Scientist: The target is a STAS domain-containing protein from Pseudomonadota, possibly just one domain of it. The site is a largely helical surface, and the binder is a nanobody.

The target sequence is MSQMTVEDANTWHLSGELTFATVSALFAELHQRAQQTWPQTIDLRDVTHTDSAGLALLIELRRQTQNSPLVFRNLPTQMMTLANVHSVQALLI

The starting nanobody, numbered sequentially and not by an antibody scheme, is DVQLVESGGGLVQPGGSLRLSCAASESIFYRNHKAWYRQGPGEQRELVAVILGLGEFLYADSVKGRFTISRDNAKNMVYLLMSNLRPEDTAVYYCNRFLLGPWGQGTQVTVSS

This is the structural model for those sequences.
Amino acid sequence: MSQMTVEDANTWHLSGELTFATVSALFAELHQRAQQTWPQTIDLRDVTHTDSAGLALLIELRRQTQNSPLVFRNLPTQMMTLANVHSVQALLI
Amino acid sequence: DVQLVESGGGLVQPGGSLRLSCAASESIFYRNHKAWYRQGPGEQRELVAVILGLGEFLYADSVKGRFTISRDNAKNMVYLLMSNLRPEDTAVYYCNRFLLGPWGQGTQVTVSS
């Protein structure tokens, strides 16, 4: 299960699973909240599981905010390992 | 704009096979993710299979070993080969660019004895 909460106007918090099973619902929820504005930062400190679908979600969010790119804070080690295997770590930083 | 047309659905007996096809009106799959979703009666749309732009193939646990997603970039086509079909696979199947709209009309798959 994944959840998104708002820490403040500039930071949103994701927790739980960021995986194949959760990315479609999470993408829809993020866009519903972003109808007014995206945050500056998305904090991932409590993401417990991730896979390549989760990585693809983050890359797509960065692509959609390229005029003021989202900052991803506390990327899980598993996510950074996946990004390195696919040579896409620069798309997250 | 871009049109997505799913085809290949139909009525099939349990244990049977079908191959779904997805055609896009433009070359939108070349560098993007390719995905199949399905929506059963009274259910929300769920992701079934995806070819990530990173080259990885992922499947829902419920279809692993039975379904195979594939593509033909030259023809701008995406496919879903479904084998060993079960009644719970009954749904309208949609293709898409993973996480992104628009949605086509879908193709109905019905698995019934």

Colleague: Every structure here, and every gain, loss or tie, is computed rather than measured. Initially, the binder's CDR2 lies over target Phe20, Ser52 and His86, while CDR3 reaches target Val23, Phe27 and Glu60.

Scientist: Does Leu58→Phe + Leu99→Phe + Leu100→Phe make the nanobody a weaker binder?

Colleague: No, a stronger one is predicted, and this becomes the current lead. Binder Phe99 keeps leucine's contacts and adds target Ala56 and Glu60. Phe100 moves from target Glu60 to Phe27 and His31, while Phe58 stays on target Phe20, trading Ser52 and Ala53 for Asp51. The rings plausibly cover more surface, though the credit is shared.

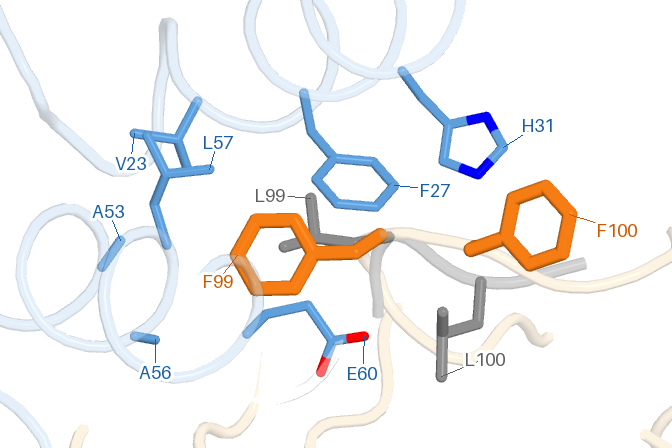
Leu99→Phe and Leu100→Phe near target Val23, Phe27 and His31, with old side chains gray, new ones orange and target residues blue. The close-ups each come from a single predicted structure, whose polar contacts are dashed; the text counts only contacts that most of the models share.

Scientist: Is the interaction likely to be reinforced by Arg31→Asn + Leu54→Lys + Phe98→Trp?

Colleague: No, likely badly undermined, with no reliable pose predicted. In the lead, binder Arg31 touches target Arg63, Leu54 rests on target His86, and Phe98 nestles among target Phe20, Val23, Ser24 and Ala53. Tryptophan may be too bulky there, or lysine's charge unwelcome.

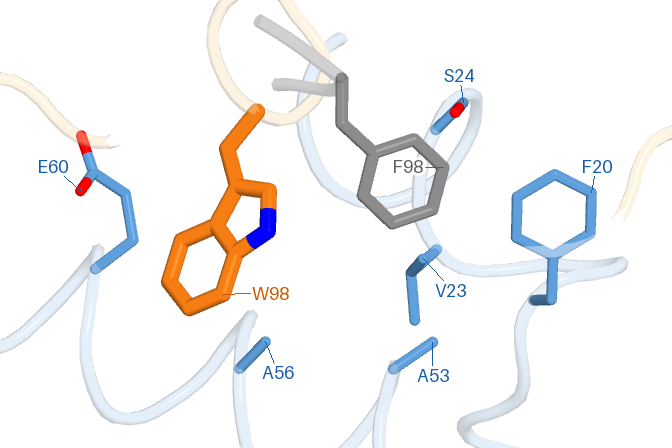
Phe98→Trp beside target Phe20, Val23, Ser24 and Ala53.

Scientist: Suppose we introduce His33→Asn + Leu54→Ile + Glu56→Val. What happens to binding?

Colleague: Predicted binding stays put, so the lead stands. The pose shifts, however. Binder Asn33 hydrogen-bonds to target Glu60, which histidine did not. Val56 gives up glutamate's hydrogen bond to target Ser52 and settles on His86, which Ile54 leaves. Gains and losses seem to cancel.

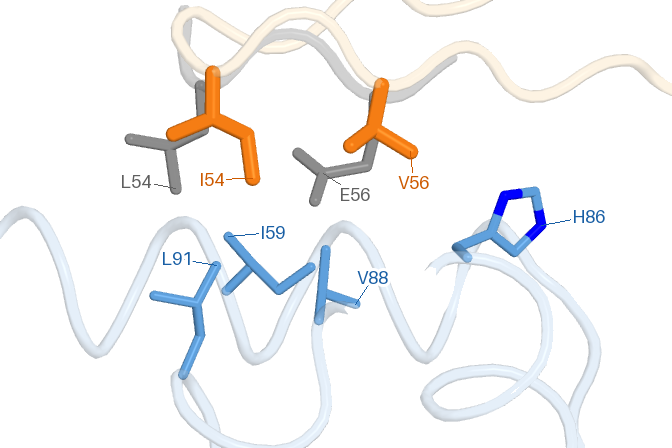
Glu56→Val and Leu54→Ile near target His86, Val88 and Leu91, with the old binder overlaid on the new pose.

Scientist: Does Glu56→Asp + Phe58→Met + Phe100→Leu weaken binding?

Colleague: No, modelled binding is essentially unchanged, and the lead stays. Binder Asp56 adds a hydrogen bond to target His86, and Met58 keeps target Phe20 while adding Ala53. Leu100 loses the ring's hold on target Phe27 and His31, perhaps offsetting those gains.

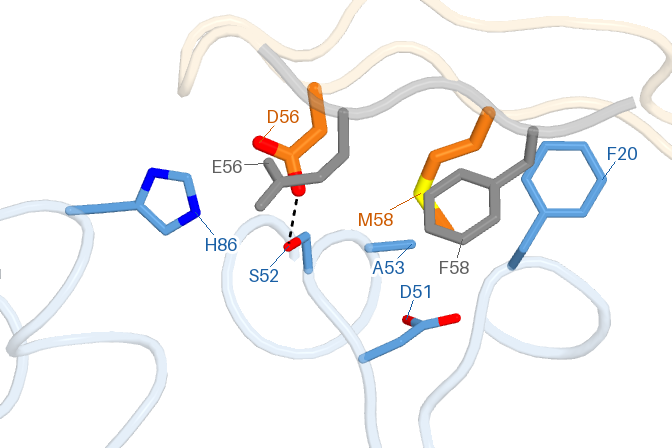
Phe58→Met and Glu56→Asp near target Phe20, Ser52 and His86.

Scientist: Is Tyr30→Thr + His33→Asn + Leu54→Pro likely to reinforce the interaction?

Colleague: No, it is likely much weakened, and no pose is dependable. Asn33 was tolerated earlier, so suspicion falls elsewhere. Threonine may fall short of target Ile59 and Leu91, where binder Tyr30 rests, and proline may distort the CDR2 backbone beside target His86.

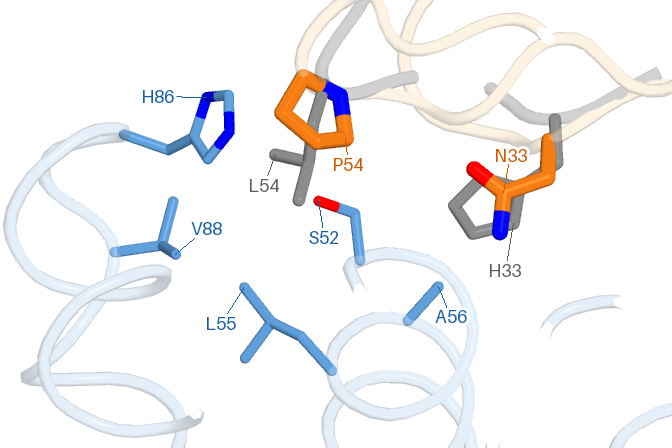
His33→Asn and Leu54→Pro, overlaid on the lead's pose, near target Leu55, Ala56 and His86.

Scientist: What happens to binding with Phe29→Ile + Leu54→Val + Phe58→Met?

Colleague: Predicted binding decreases, so we keep the lead. Binder position 29 has no stable contact either way, and Met58 still covers target Phe20. The shorter Val54 loses target His86, a possible cause, though the binder's contacts with target Arg63 and its hydrogen bond to Ser24 also disappear.

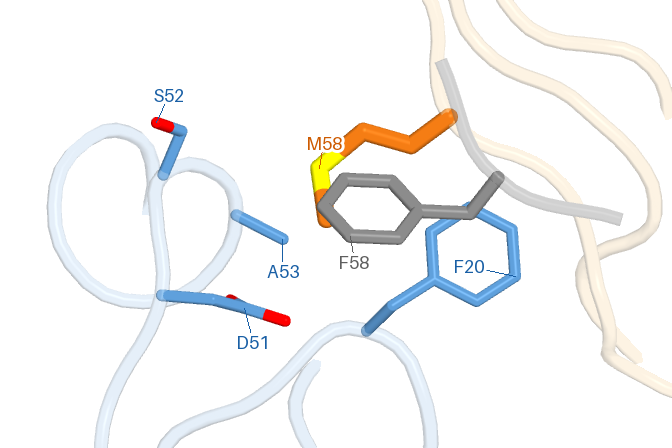
Phe58→Met beside target Phe20, Asp51, Ser52 and Ala53.

Scientist: Does Phe98→Leu + Phe99→Met + Phe100→Trp give a weaker binder?

Colleague: Yes, far weaker in the prediction, with no convincing pose. These swaps replace all three CDR3 rings lying along target Val23, Phe27 and His31. Flexible methionine may fill the space poorly, or tryptophan may crowd it, but their effects can't be separated.

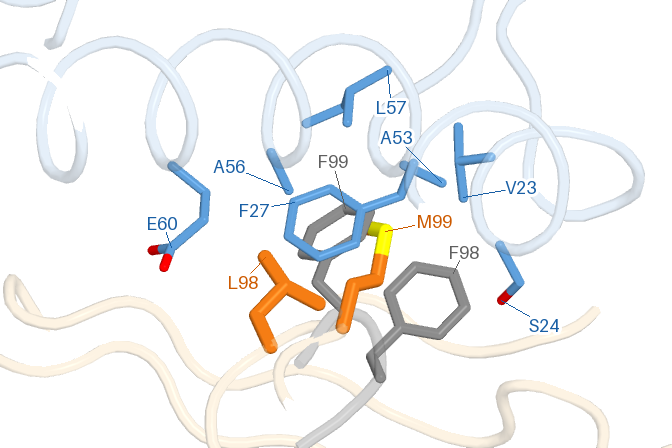
Phe99→Met and Phe98→Leu near target Val23, Phe27 and Leu57.

Scientist: Would Leu54→Gln + Phe98→Leu + Phe99→Ala strengthen the interaction?

Colleague: No, it is expected to suffer greatly, and the pose is again uncertain. Alanine can hardly span target Val23, Phe27 and Leu57 as binder Phe99 does, so it probably leaves a hollow. Glutamine also puts a polar group where leucine met target His86.

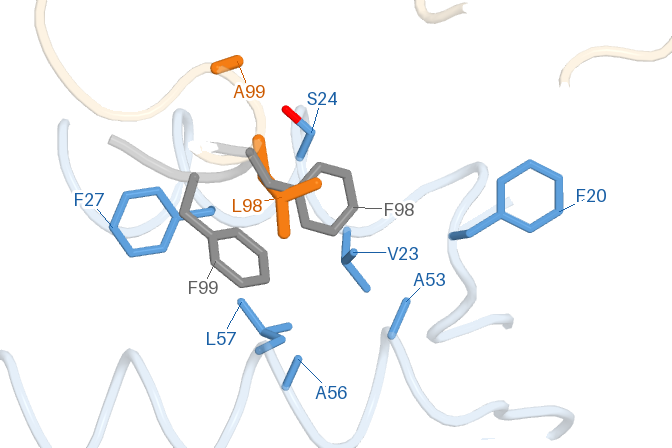
Phe99→Ala and Phe98→Leu, overlaid on the lead's pose, near target Val23, Phe27 and Leu57.

Scientist: Say we bring in His33→Asn + Leu54→Ile + Phe98→Leu. How does binding respond?

Colleague: Predicted binding increases, making this the current lead. Binder Ile54 stays against target His86 and adds a backbone hydrogen bond to it. Leu98 touches less than phenylalanine did but keeps target Val23 and the backbone bond to Ser24. Asn33, like histidine, only grazes target Ala56. The new bond may help, but no swap is isolated.

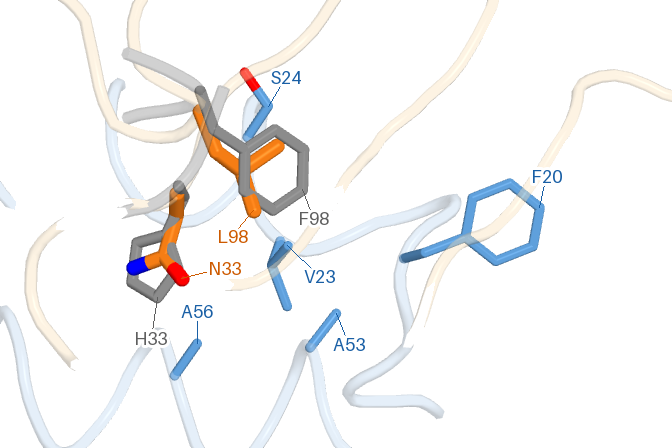
Phe98→Leu and His33→Asn near target Val23, Ser24 and Ala56.

Scientist: Does Leu52→Val alone weaken the binder?

Colleague: Yes, it is predicted to be much weaker, with no trustworthy pose, so the lead holds. Binder Leu52 lies against target Ser52 and Ala53. Valine is also hydrophobic but shorter and branched nearer the backbone, which suggests that reach and shape matter here.

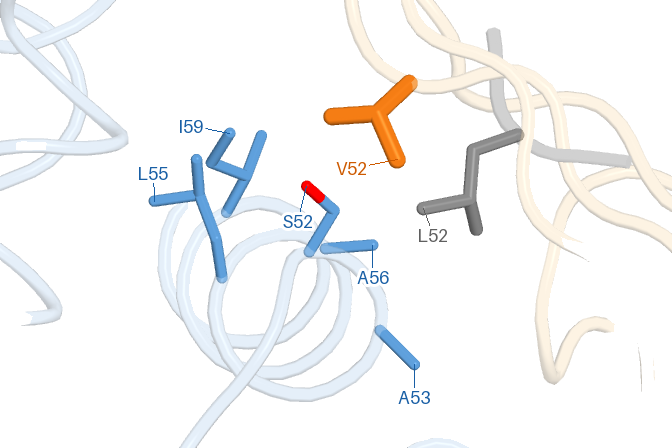
Leu52→Val beside target Ser52, Ala53 and Ile59.

Scientist: Is the interaction likely to be reinforced by Asn33→Val + Phe58→Ile + Phe100→Ile?

Colleague: No, likely severely undermined, without a credible pose. The binder loses the rings that meet target Phe20 and Asp51 from position 58 and, in this lead, target Ala28 from position 100. Isoleucine may fit those spots poorly, and Val33 removes a polar side chain near target Ala56. The culprit is unclear.

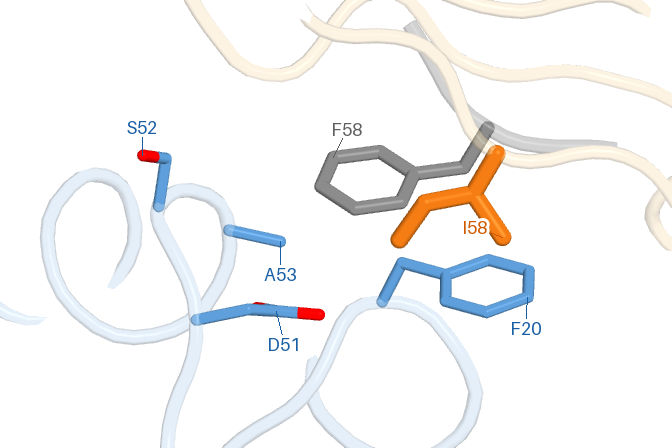
Phe58→Ile, overlaid on the lead's pose, near target Phe20 and Asp51.

Scientist: What happens to binding if Glu56→Val goes in by itself?

Colleague: Predicted binding increases greatly, and this is now the current lead. Binder Val56 trades the hydrogen bond to target Ser52 for packing on His86, and the pose shifts. Binder Tyr30 leaves target Ile59 and Leu91, but Asn33 hydrogen-bonds to target Glu60, while Asn32 and the Arg31 backbone bond to target Arg63. This reseating probably explains the gain. The earlier Val56 variant, which only tied, differs just in having Phe98, so Leu98 appears to matter in this setting.

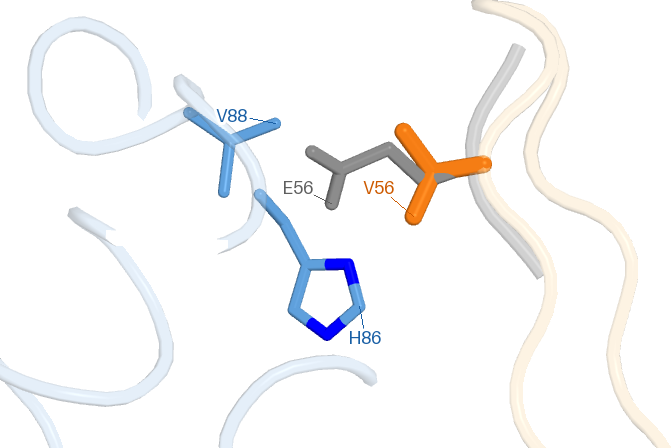
Glu56→Val near target His86 and Val88, with the old binder overlaid on the new pose.

Scientist: Does Phe57→Arg make it a weaker binder?

Colleague: No, computed binding is about the same, and the lead remains. Either side chain merely brushes target His86, so this position seems peripheral. The binder's Arg31 backbone bond to target Arg63 vanishes at no evident cost.

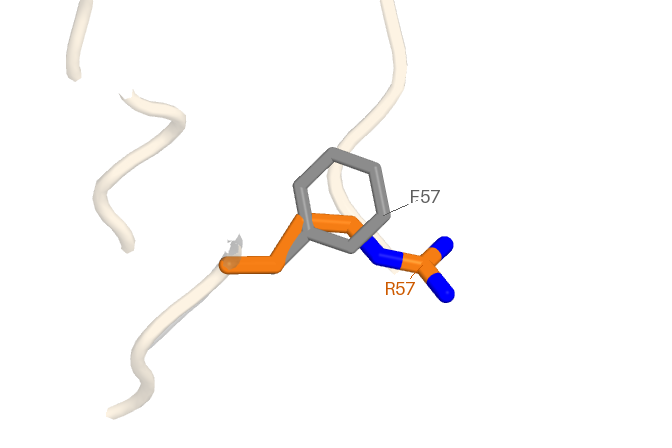
Phe57→Arg, with no target residue near enough to draw.

Scientist: Is Arg31→Ser + Val56→Thr + Phe58→Leu likely to strengthen the interaction?

Colleague: No, a large loss is predicted. Binder Ser31 loses target Arg63, Thr56 moves from target His86 to Ser52, and Leu58 lets go of His86 too. The hydrogen bonds from binder Asn32 and Asn33 also break. Threonine is valine-sized but polar, so it may favor the older seating, though it isn't tested alone.

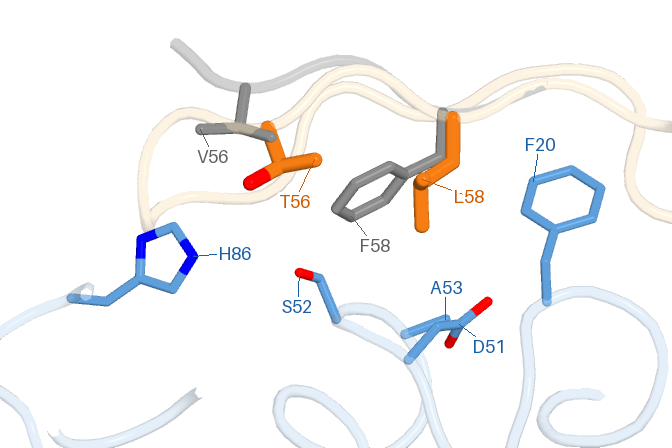
Phe58→Leu and Val56→Thr near target Phe20, Ser52 and His86, with the old binder overlaid on the new pose.

Scientist: Suppose we introduce Leu52→His + Phe58→Arg + Phe99→Leu. What happens?

Colleague: Predicted binding drops steeply, and no pose is well supported. Binder Leu52 now rests on target Ile59, and Phe58 spans target Phe20, Leu55 and His86. Burying polar or charged groups there is probably costly. Leu99 also shrinks the side chain facing target Phe27 and Leu57.

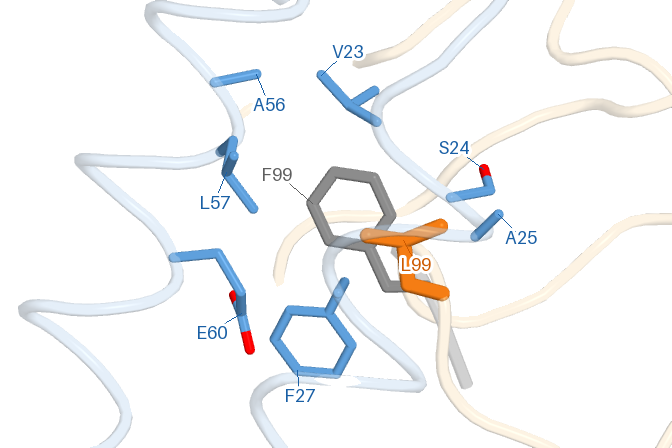
Phe99→Leu, overlaid on the lead's pose, near target Val23, Phe27 and Leu57.

Scientist: Does Asn32→Tyr + Tyr59→Glu + Phe99→Trp weaken binding?

Colleague: Yes, it is modelled as far weaker. Binder Tyr32 touches target Arg63 without asparagine's hydrogen bond, and Trp99 keeps target Phe27, Leu57 and Glu60 but loses Val23 and Ser24. Position 59 is marginal before and after. The larger rings may simply fit less well.

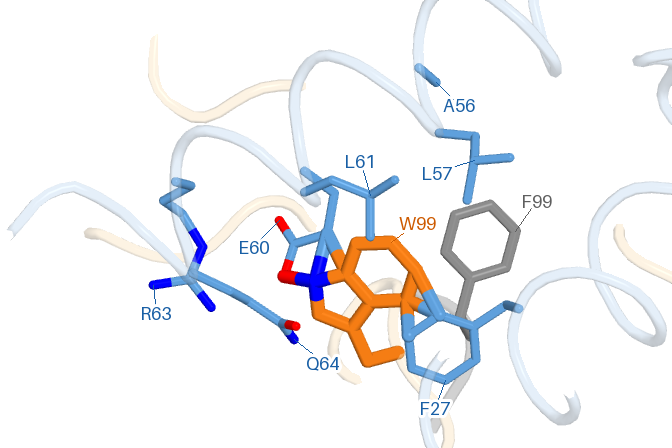
Phe99→Trp beside target Phe27, Leu57 and Glu60.

Scientist: Is the interaction likely to be reinforced by Asn32→Asp?

Colleague: No, likely left as is, and the lead is retained. Binder Asp32 turns the hydrogen bond with target Arg63 into a salt bridge, but the Arg31 backbone bond is lost. The cost of stripping water from the charges may also absorb any benefit.

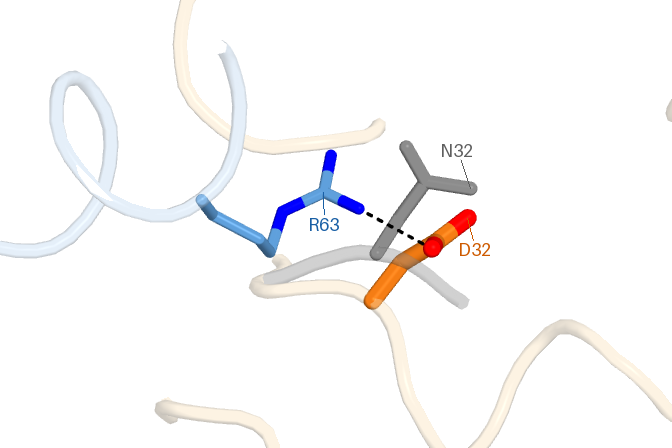
Asn32→Asp beside target Arg63.

Scientist: And what does Phe58→Leu do on its own?

Colleague: Predicted binding stays put, so it isn't adopted. Binder Leu58 keeps target Ser52 and His86 while losing Phe20, Leu55 and Ala56. The ring seems dispensable here, which points to Ser31, Thr56 or the combination for the earlier loss with this swap.

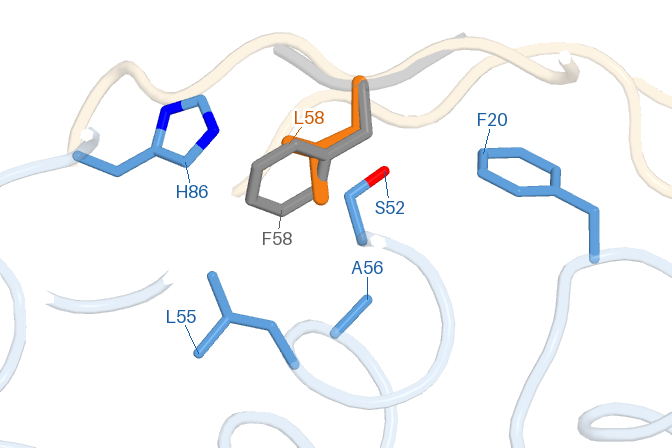
Phe58→Leu near target Phe20, Ser52, Leu55 and His86.

Scientist: Which design comes out best overall?

Colleague: The current lead, carrying His33→Asn + Leu54→Ile + Glu56→Val + Leu58→Phe + Phe98→Leu + Leu99→Phe + Leu100→Phe. It is predicted to bind far better than the start, with a confidently modelled interface.

Its sequence is DVQLVESGGGLVQPGGSLRLSCAASESIFYRNNKAWYRQGPGEQRELVAVILGIGVFFYADSVKGRFTISRDNAKNMVYLLMSNLRPEDTAVYYCNRLFFGPWGQGTQVTVSS

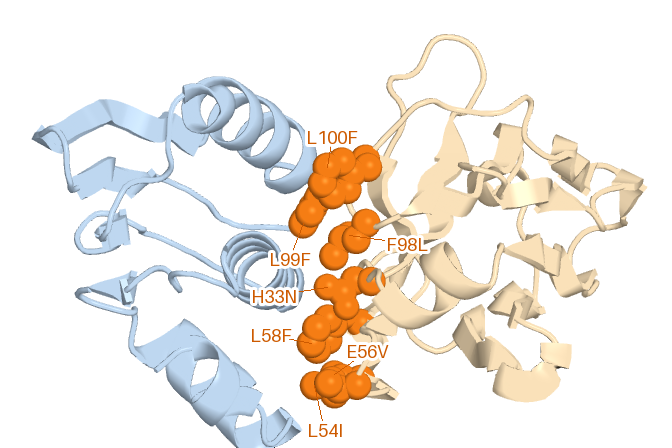
The final complex, with the target pale blue, the binder pale orange and side chains that differ from the start as orange spheres.

Scientist: So what does this target want from a binder?

Colleague: The predictions favor hydrophobic packing with a polar edge. In CDR3, they favor binder Phe99 against target Val23, Phe27 and Leu57, Phe100 against target Phe27, His31 and Gln64, and the smaller leucine at 98. In CDR2, they favor Leu52 on target Ile59, and Val56 with phenylalanine or leucine at 58 on target His86. Binder framework residues Leu47 and Ala60 cover target Phe20. In CDR1, they favor Asn33 facing target Glu60 and asparagine or aspartate at 32 facing target Arg63.

The clearest thing to avoid is shortening binder Leu52 to valine. With less certainty, since these swaps came in groups, the predictions also disfavor tryptophan at 98 to 100, alanine at 99, proline at 54, and polar replacements for the hydrophobic side chains at 52, 54, 56 and 58.